# Nanobody variants against a colicin/pyocin immunity protein

The target was a colicin immunity protein/pyocin immunity protein from Betaproteobacteria, possibly a single domain of it.

Target sequence: MNYLTYEAYLDEVTTLLTELYDLDDDAAIKLVMDAQEAEYFSPHDDHEEMRTLERAKEDAVALYQAKQNRNQTQHKQQLRVKGKKRT

Starting nanobody, numbered sequentially like the target: QVQLQESGGGLVQPGGSLRLSCSASGSISSISRMGWYRQALGKQRELVANIRVLGAAKYIDSVKGRFTISRDNAKNMVYLQMNSLKPEDTAVYFCNARRFSFGDSPGVIQYWGQGTQVTVSS

The two are predicted to dock like this:
Amino acid sequence: MNYLTYEAYLDEVTTLLTELYDLDDDAAIKLVMDAQEAEYFSPHDDHEEMRTLERAKEDAVALYQAKQNRNQTQHKQQLRVKGKKRT
Amino acid sequence: QVQLQESGGGLVQPGGSLRLSCSASGSISSISRMGWYRQALGKQRELVANIRVLGAAKYIDSVKGRFTISRDNAKNMVYLQMNSLKPEDTAVYFCNARRFSFGDSPGVIQYWGQGTQVTVSS
């Protein structure tokens, strides 16, 4: 059983972001690089068995959801007045 | 590095069919997106079709319904089935592979084959 190299793993996560969420290349690259800088991928770098296609899809979903949660938090702060309660 | 080799070009009459093949070798495990571009004489190279490792395919409007891109991951092959060929499809067809780079110069890295000539003429 062959696992993806670390570079191939990041490429797969980035590709999935463009494919699943229609992000352009620059937006997808930025999400992955920001996650890398935050050490999100350190376990994947250390352990080859974590670098599977199945996990790459899970990571793409997680990174996109985290981006959306940051946007939603900012939106909720903007809607705090006048009885608007939900986003 | 990635090496790409095209085959299957040739001369065909309008309305005919050709199947292009692209064999990939080298560090191909890092490649999630492959496709075909074409360049007609005096024109710039243009995308024809691409396909992702998960199977999603995209086509330019002028070939939709006539061309089909497919891949065989076990053989590291990508194919372009070209049906209902027209004189305006005459071009050199190039196999292409793309990957992302995350180092000091982040972006997209592309690999190209040598090209195969497709000529559609009476």

All structures and binding effects were predicted by computation, and none was measured experimentally.

## p.Arg98Leu

Binding with p.Arg98Leu was predicted to match that of the template, the best design so far and here the starting nanobody. Arg98 in CDR3 had formed a salt bridge with target Asp25, which leucine only grazed. Binder Val108 gained contact with target Asp26, while binder Phe100 lost its backbone hydrogen bond to target Asp11. The salt bridge appeared dispensable, but the template was kept.

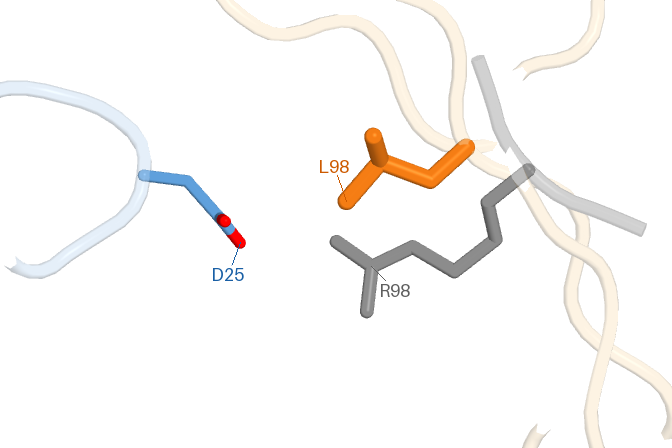
The p.Arg98Leu change beside target Asp25, with the old side chain gray, the new one orange and target residues blue. Each close-up shows one of several predicted models, with close polar atoms joined by dashes; the text goes by what most predictions agree on, which may be fewer bonds.

## p.Arg98Tyr

The modelled interface with p.Arg98Tyr was far worse than the template's. No reliable pose emerged to show what replaced the salt bridge to target Asp25. Since leucine had been tolerated, the bulky, rigid ring was a likelier cause than the lost charge.

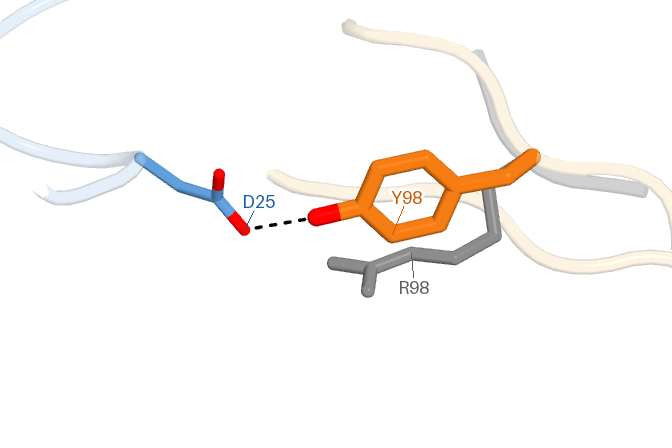
The p.Arg98Tyr change beside target Asp25.

## p.Phe100Met

Carrying p.Phe100Met, the binder was expected to attach less firmly. Phe100 in CDR3 had rested against target Asp11, Thr14, Thr15, Asp25 and Ile29, and the variant could not be placed with confidence. Methionine, though hydrophobic, may have been a poor substitute for a broad, flat ring.

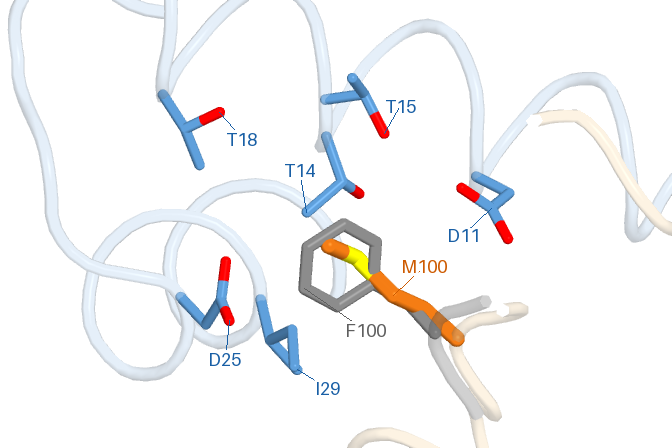
The p.Phe100Met change among target Asp11, Thr14, Thr15, Thr18, Asp25 and Ile29.

## p.Phe100Asn

For p.Phe100Asn, the prediction was weaker binding. The pose was again uncertain, but a short, polar amide would plausibly cover less of target Thr14, Thr15 and Ile29 than the ring had.

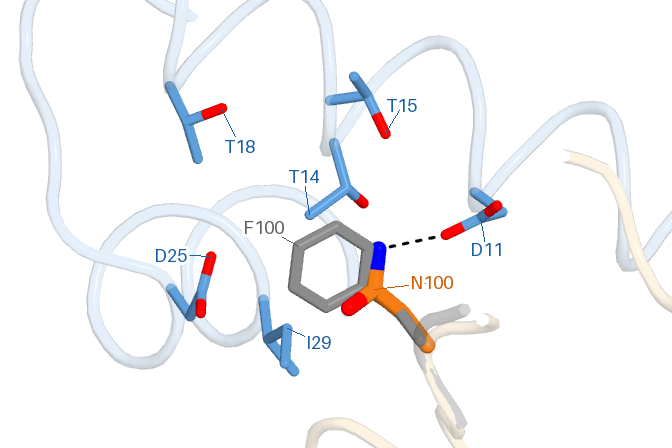
The p.Phe100Asn change among target Asp11, Thr14, Thr15, Thr18, Asp25 and Ile29.

## p.Arg52His, p.Ala56Tyr and p.Phe100Met

Together, p.Arg52His, p.Ala56Tyr and p.Phe100Met gave a far poorer predicted interface than the template. In CDR2, Arg52 had hydrogen-bonded to target Thr18 and lain against Glu19, whereas Ala56 had made no consistent contact. No dependable pose was obtained. Methionine at position 100 had been unfavorable alone, but the shares of the other two changes could not be separated.

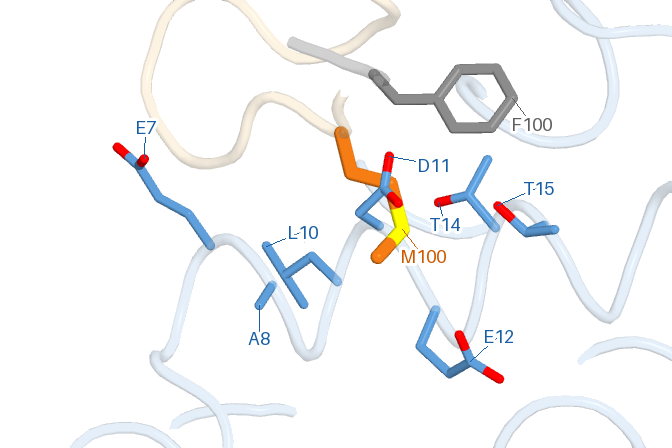
The p.Phe100Met change, with the variant laid onto the earlier design's pose, near target Glu7, Ala8, Leu10, Asp11, Glu12, Thr14 and Thr15.

## p.Ser32Thr

With p.Ser32Thr, the binder was predicted to hold about as firmly as before. Ser32 in CDR1 had hydrogen-bonded to target Asp11 and touched Thr15. Threonine kept that bond and leaned on target Ala8 and Asp11 instead, suggesting that a small hydroxyl-bearing residue sufficed. The change was not retained.

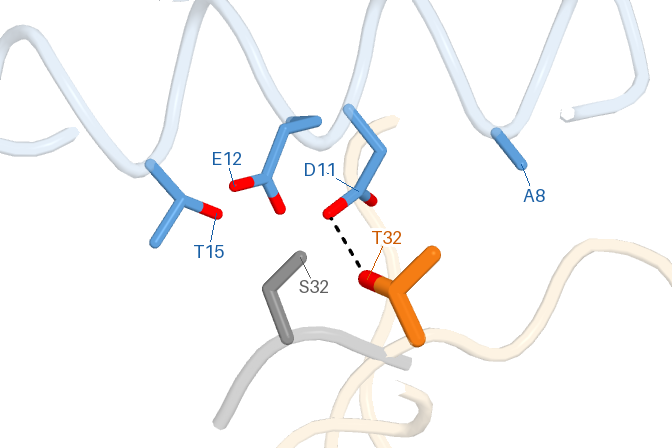
The p.Ser32Thr change near target Ala8, Asp11, Glu12 and Thr15.

## p.Phe100Glu

The forecast for p.Phe100Glu was much weaker binding. No trustworthy pose was found. The change removed the ring and probably brought a negative charge close to target Asp11 and Asp25, which could explain why it fared worse than methionine or asparagine.

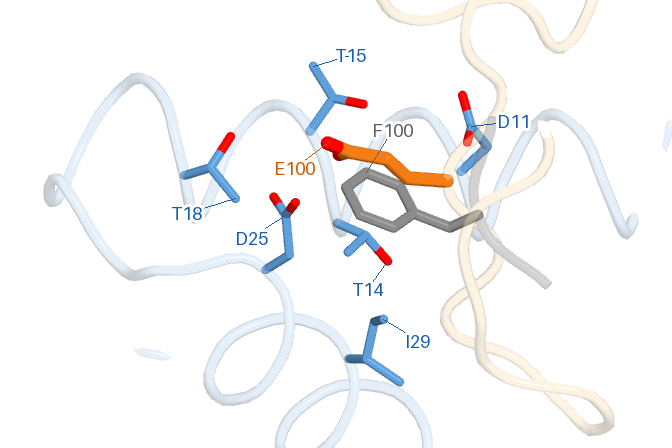
The p.Phe100Glu change, with the variant laid onto the earlier design's pose, among target Asp11, Thr14, Thr15, Thr18, Asp25 and Ile29.

## p.Val53Leu

The computed interface with p.Val53Leu was far better than the template's. Val53 in CDR2 had only brushed target Glu12, whereas the longer leucine reached the target's own Leu53, a suitably hydrophobic partner. In CDR1, Ser32 gained a backbone hydrogen bond to target Asp11 and a hydrogen bond to Thr15, and Arg33 gained a salt bridge with target Glu19. Binder Phe100 and Phe102 stopped packing against target Asp11. The benefit therefore probably included a resettling of the whole interface. This variant became the template.

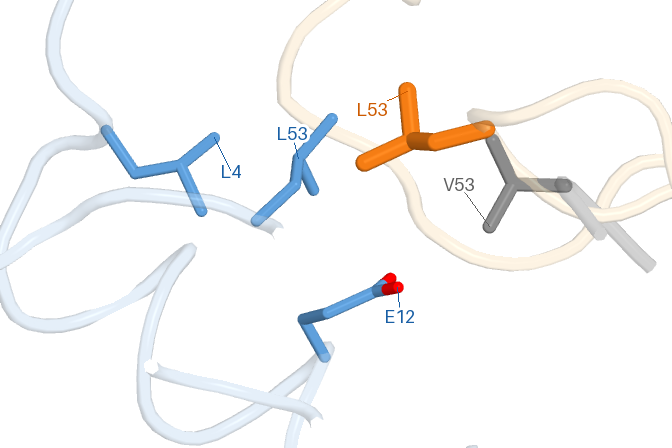
The p.Val53Leu change near target Leu4, Glu12 and Leu53.

## p.Gly107Met

Bearing p.Gly107Met, the binder was expected to attach with much the same firmness. Like the glycine in CDR3, methionine scarcely met target Ile29. Binder Pro106 gained contact with that residue while binder Phe102 lost contact with target Met33, an apparently even exchange that was not carried forward.

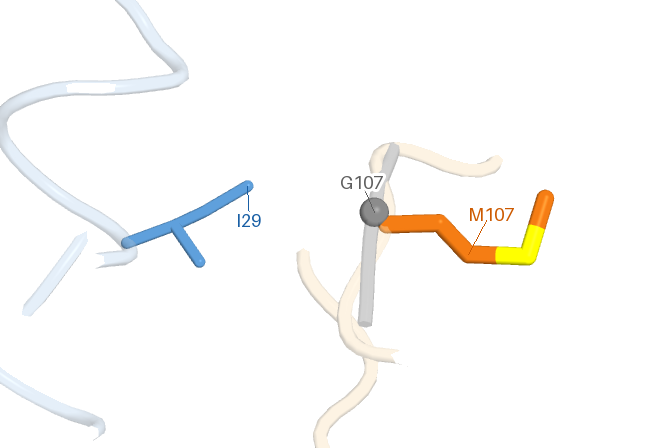
The p.Gly107Met change beside target Ile29.

## p.Leu54Gly

The prediction for p.Leu54Gly was stronger binding. In the template, Leu54 in CDR2 had packed against target Leu53, which glycine hardly reached. The contacts did not explain the gain, although glycine may have eased crowding or let the loop bend more freely. This variant became the template.

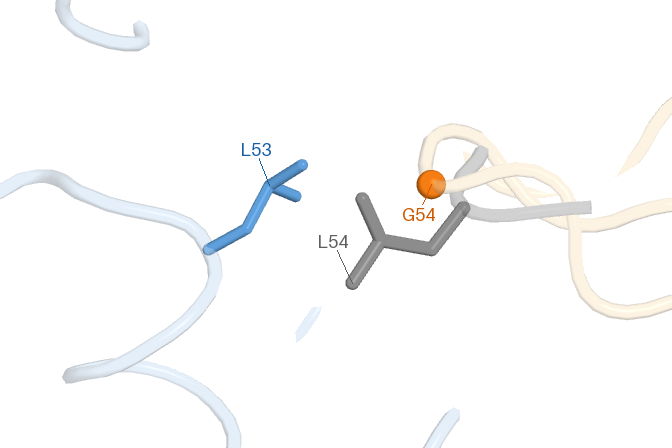
The p.Leu54Gly change beside target Leu53.

## p.Ser105Asp

The modelled interface with p.Ser105Asp was about equal to the template's. Neither residue at this CDR3 position made lasting contact with the target, so the added charge presumably lay too far away to matter. The template stood.

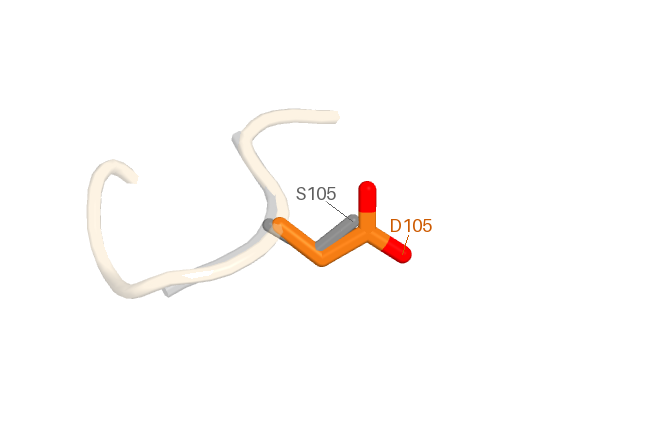
The p.Ser105Asp change, with no target residue close enough to be drawn.

## p.Ile31Tyr, p.Arg52Thr and p.Ser105Asp

Carrying p.Ile31Tyr, p.Arg52Thr and p.Ser105Asp, the binder was predicted to attach more firmly. Arg52 had by now formed salt bridges with target Glu12 and Glu19 and packed against Thr15 and Leu16, while threonine only skimmed all four. The backbones of binder Leu53 and Gly54 gained hydrogen bonds to target Glu12, perhaps because the smaller residue let CDR2 approach.

Tyr31 in CDR1, like isoleucine, barely met target Asp11, and Asp105 stayed clear of the target. Asp105 had been neutral alone, but neither of the other changes could be credited individually. All three entered the template.

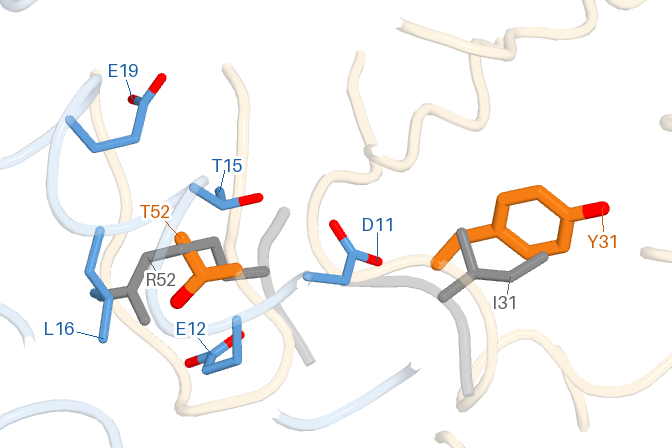
The p.Arg52Thr and p.Ile31Tyr changes near target Asp11, Glu12, Thr15, Leu16 and Glu19.

## p.Ser30Asp

For p.Ser30Asp, predicted binding was essentially unchanged. Serine and aspartate at this CDR1 position both had only marginal contact with target Asp11, apparently too little for repulsion to count. Ser30 was kept.

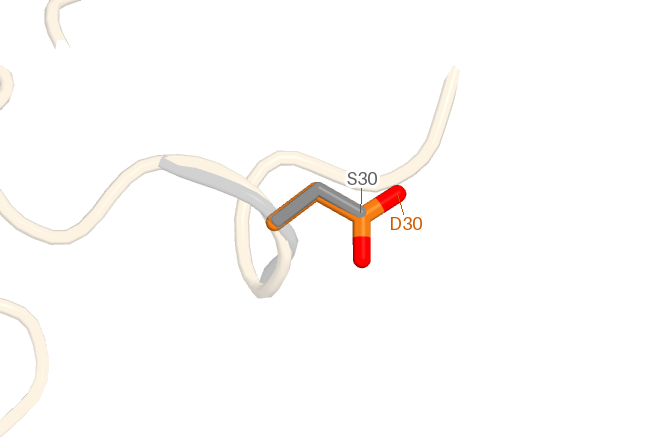
The p.Ser30Asp change, with no target residue near enough to be shown.

## p.Tyr31Leu

The computed interface with p.Tyr31Leu was worse than the template's. Both residues merely grazed target Asp11, and binder Thr52 even gained packing against target Leu16, so the contacts left the decline unexplained. Tyrosine may have helped to support the shape of CDR1.

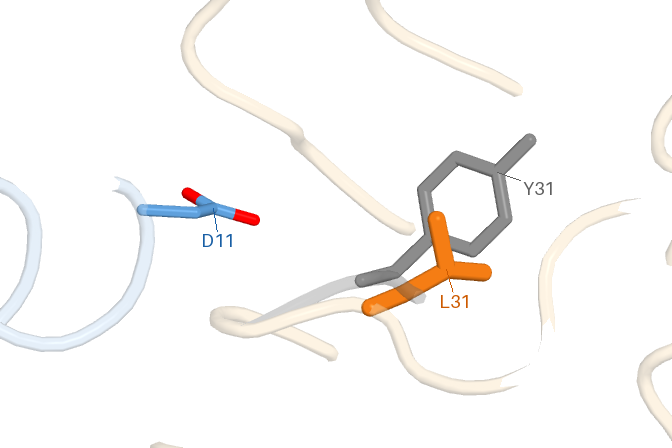
The p.Tyr31Leu change beside target Asp11.

## p.Ser30Thr

With p.Ser30Thr, the binder was expected to hold about as firmly as the template, which was kept. Threonine, like serine, hardly touched target Asp11, again suggesting a peripheral position.

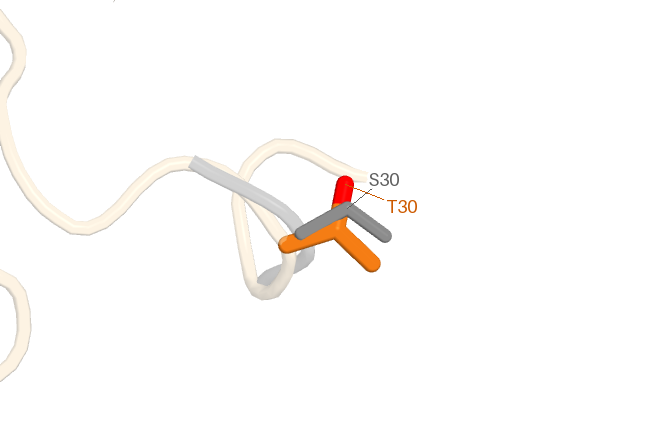
The p.Ser30Thr change, with no target residue within drawing distance.

## p.Thr52Asn

The forecast for p.Thr52Asn was little change in binding. Where threonine had made only glancing contacts, asparagine packed against target Glu19 and hydrogen-bonded to it. However, binder Leu53 and Gly54 lost their backbone bonds to target Glu12, and binder Phe100 lost contact with target Thr18. Gains and losses seemed to cancel, and Thr52 remained.

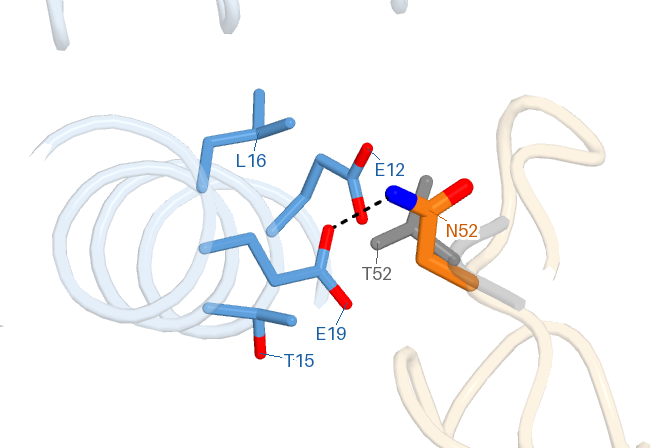
The p.Thr52Asn change near target Glu12, Thr15, Leu16 and Glu19.

## p.Ser32Arg

The predicted interface with p.Ser32Arg fell far below the template's. Ser32 had hydrogen-bonded to target Glu12 and Thr15 and, through its backbone, to Asp11. Arginine lay against all three but bonded to none, despite its complementary charge. Binder Leu53 and Gly54 also lost their bonds to target Glu12, and the contact between the two Leu53 residues disappeared. The site was probably too tight for so long a side chain.

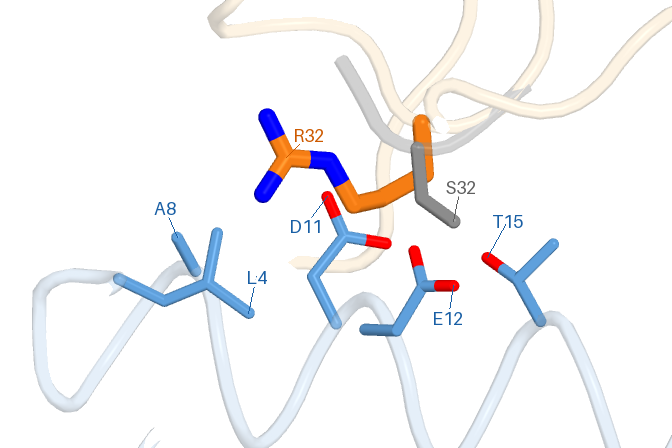
The p.Ser32Arg change near target Leu4, Ala8, Asp11, Glu12 and Thr15.

## p.Arg33Leu, p.Leu53Met and p.Phe102Trp

Bearing p.Arg33Leu, p.Leu53Met and p.Phe102Trp, the binder was predicted to attach far less firmly. Leu33 touched target Thr15 and Glu19 but lacked arginine's hydrogen bond to Thr18 and salt bridge with Glu19. Met53 preserved leucine's contacts. Trp102 in CDR3 kept phenylalanine's packing on target Leu10, Thr14, Ile29, Val32 and Met33, and added a hydrogen bond to Asp11.

Elsewhere, binder Ser32 and Phe100 lost their backbone bonds to target Asp11, and Ser32 its bond to target Glu12. Either the loss of arginine or the larger ring could have disturbed this network, but no change was tested alone.

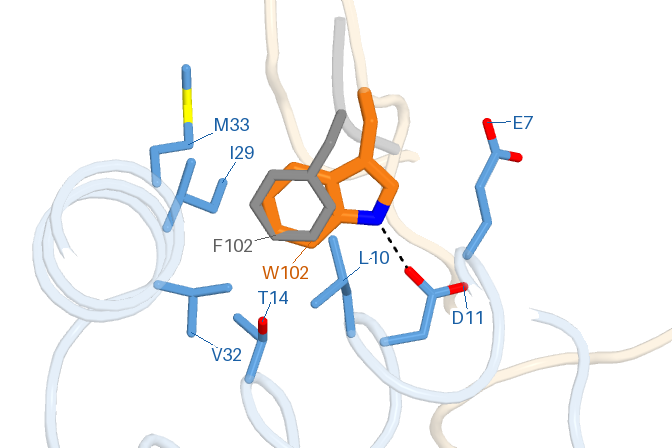
The p.Phe102Trp change among target Glu7, Leu10, Asp11, Thr14, Ile29, Val32 and Met33.

## p.Ser32Pro

For p.Ser32Pro, the prediction was much weaker binding. Proline touched target Asp11, Glu12 and Thr15 but formed none of serine's hydrogen bonds, and binder Leu53 and Gly54 lost theirs to target Glu12. Proline has neither a hydroxyl nor a backbone amide hydrogen, so compactness alone was apparently insufficient.

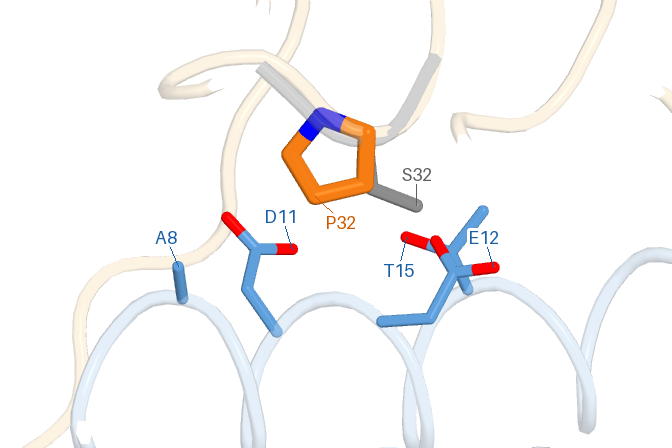
The p.Ser32Pro change near target Ala8, Asp11, Glu12 and Thr15.

## The final design and the target's preferences

The best design carried p.Ile31Tyr, p.Arg52Thr, p.Val53Leu, p.Leu54Gly and p.Ser105Asp. Its interface was modelled with confidence and was predicted to be far better than that of the starting nanobody.

Final sequence: QVQLQESGGGLVQPGGSLRLSCSASGSISSYSRMGWYRQALGKQRELVANITLGGAAKYIDSVKGRFTISRDNAKNMVYLQMNSLKPEDTAVYFCNARRFSFGDDPGVIQYWGQGTQVTVSS

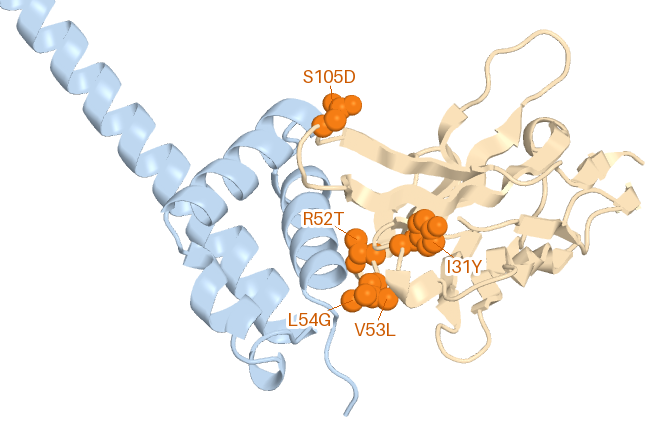
The whole final complex, with the target pale blue, the binder pale orange and side chains that differ from the start as orange spheres.

The predictions favored a binder that met the target's helical face with hydrogen bonds from CDR1 and CDR2 and aromatic packing from CDR3. Binder position 32 called for a small hydroxyl-bearing residue against target Asp11, Glu12 and Thr15. Phe100 was preferred over every replacement tried, covering target Thr14, Thr15, Thr18, Asp25 and Ile29. Phe102 occupied the largely hydrophobic patch of target Leu10, Thr14, Ile29, Val32 and Met33, though it was never varied alone.

In CDR2, the models favored leucine at position 53, reaching target Leu53, followed by glycine at 54, and accepted threonine or asparagine at 52. Binder Tyr31 was preferred to leucine despite little direct contact. Positive side chains met the acidic surface, with binder Arg33 paired to target Glu19, binder Lys58 to target Glu19 and Asp22, and binder Arg98 to target Asp25. Of these, only Arg98 was varied alone, and it appeared replaceable by leucine. Binder positions 30, 105 and 107 tolerated the changes tried.

The predictions argued against arginine or proline at binder position 32, tyrosine at 98, the combination of Leu33, Met53 and Trp102, and giving up the ring at 100, above all for a negative charge.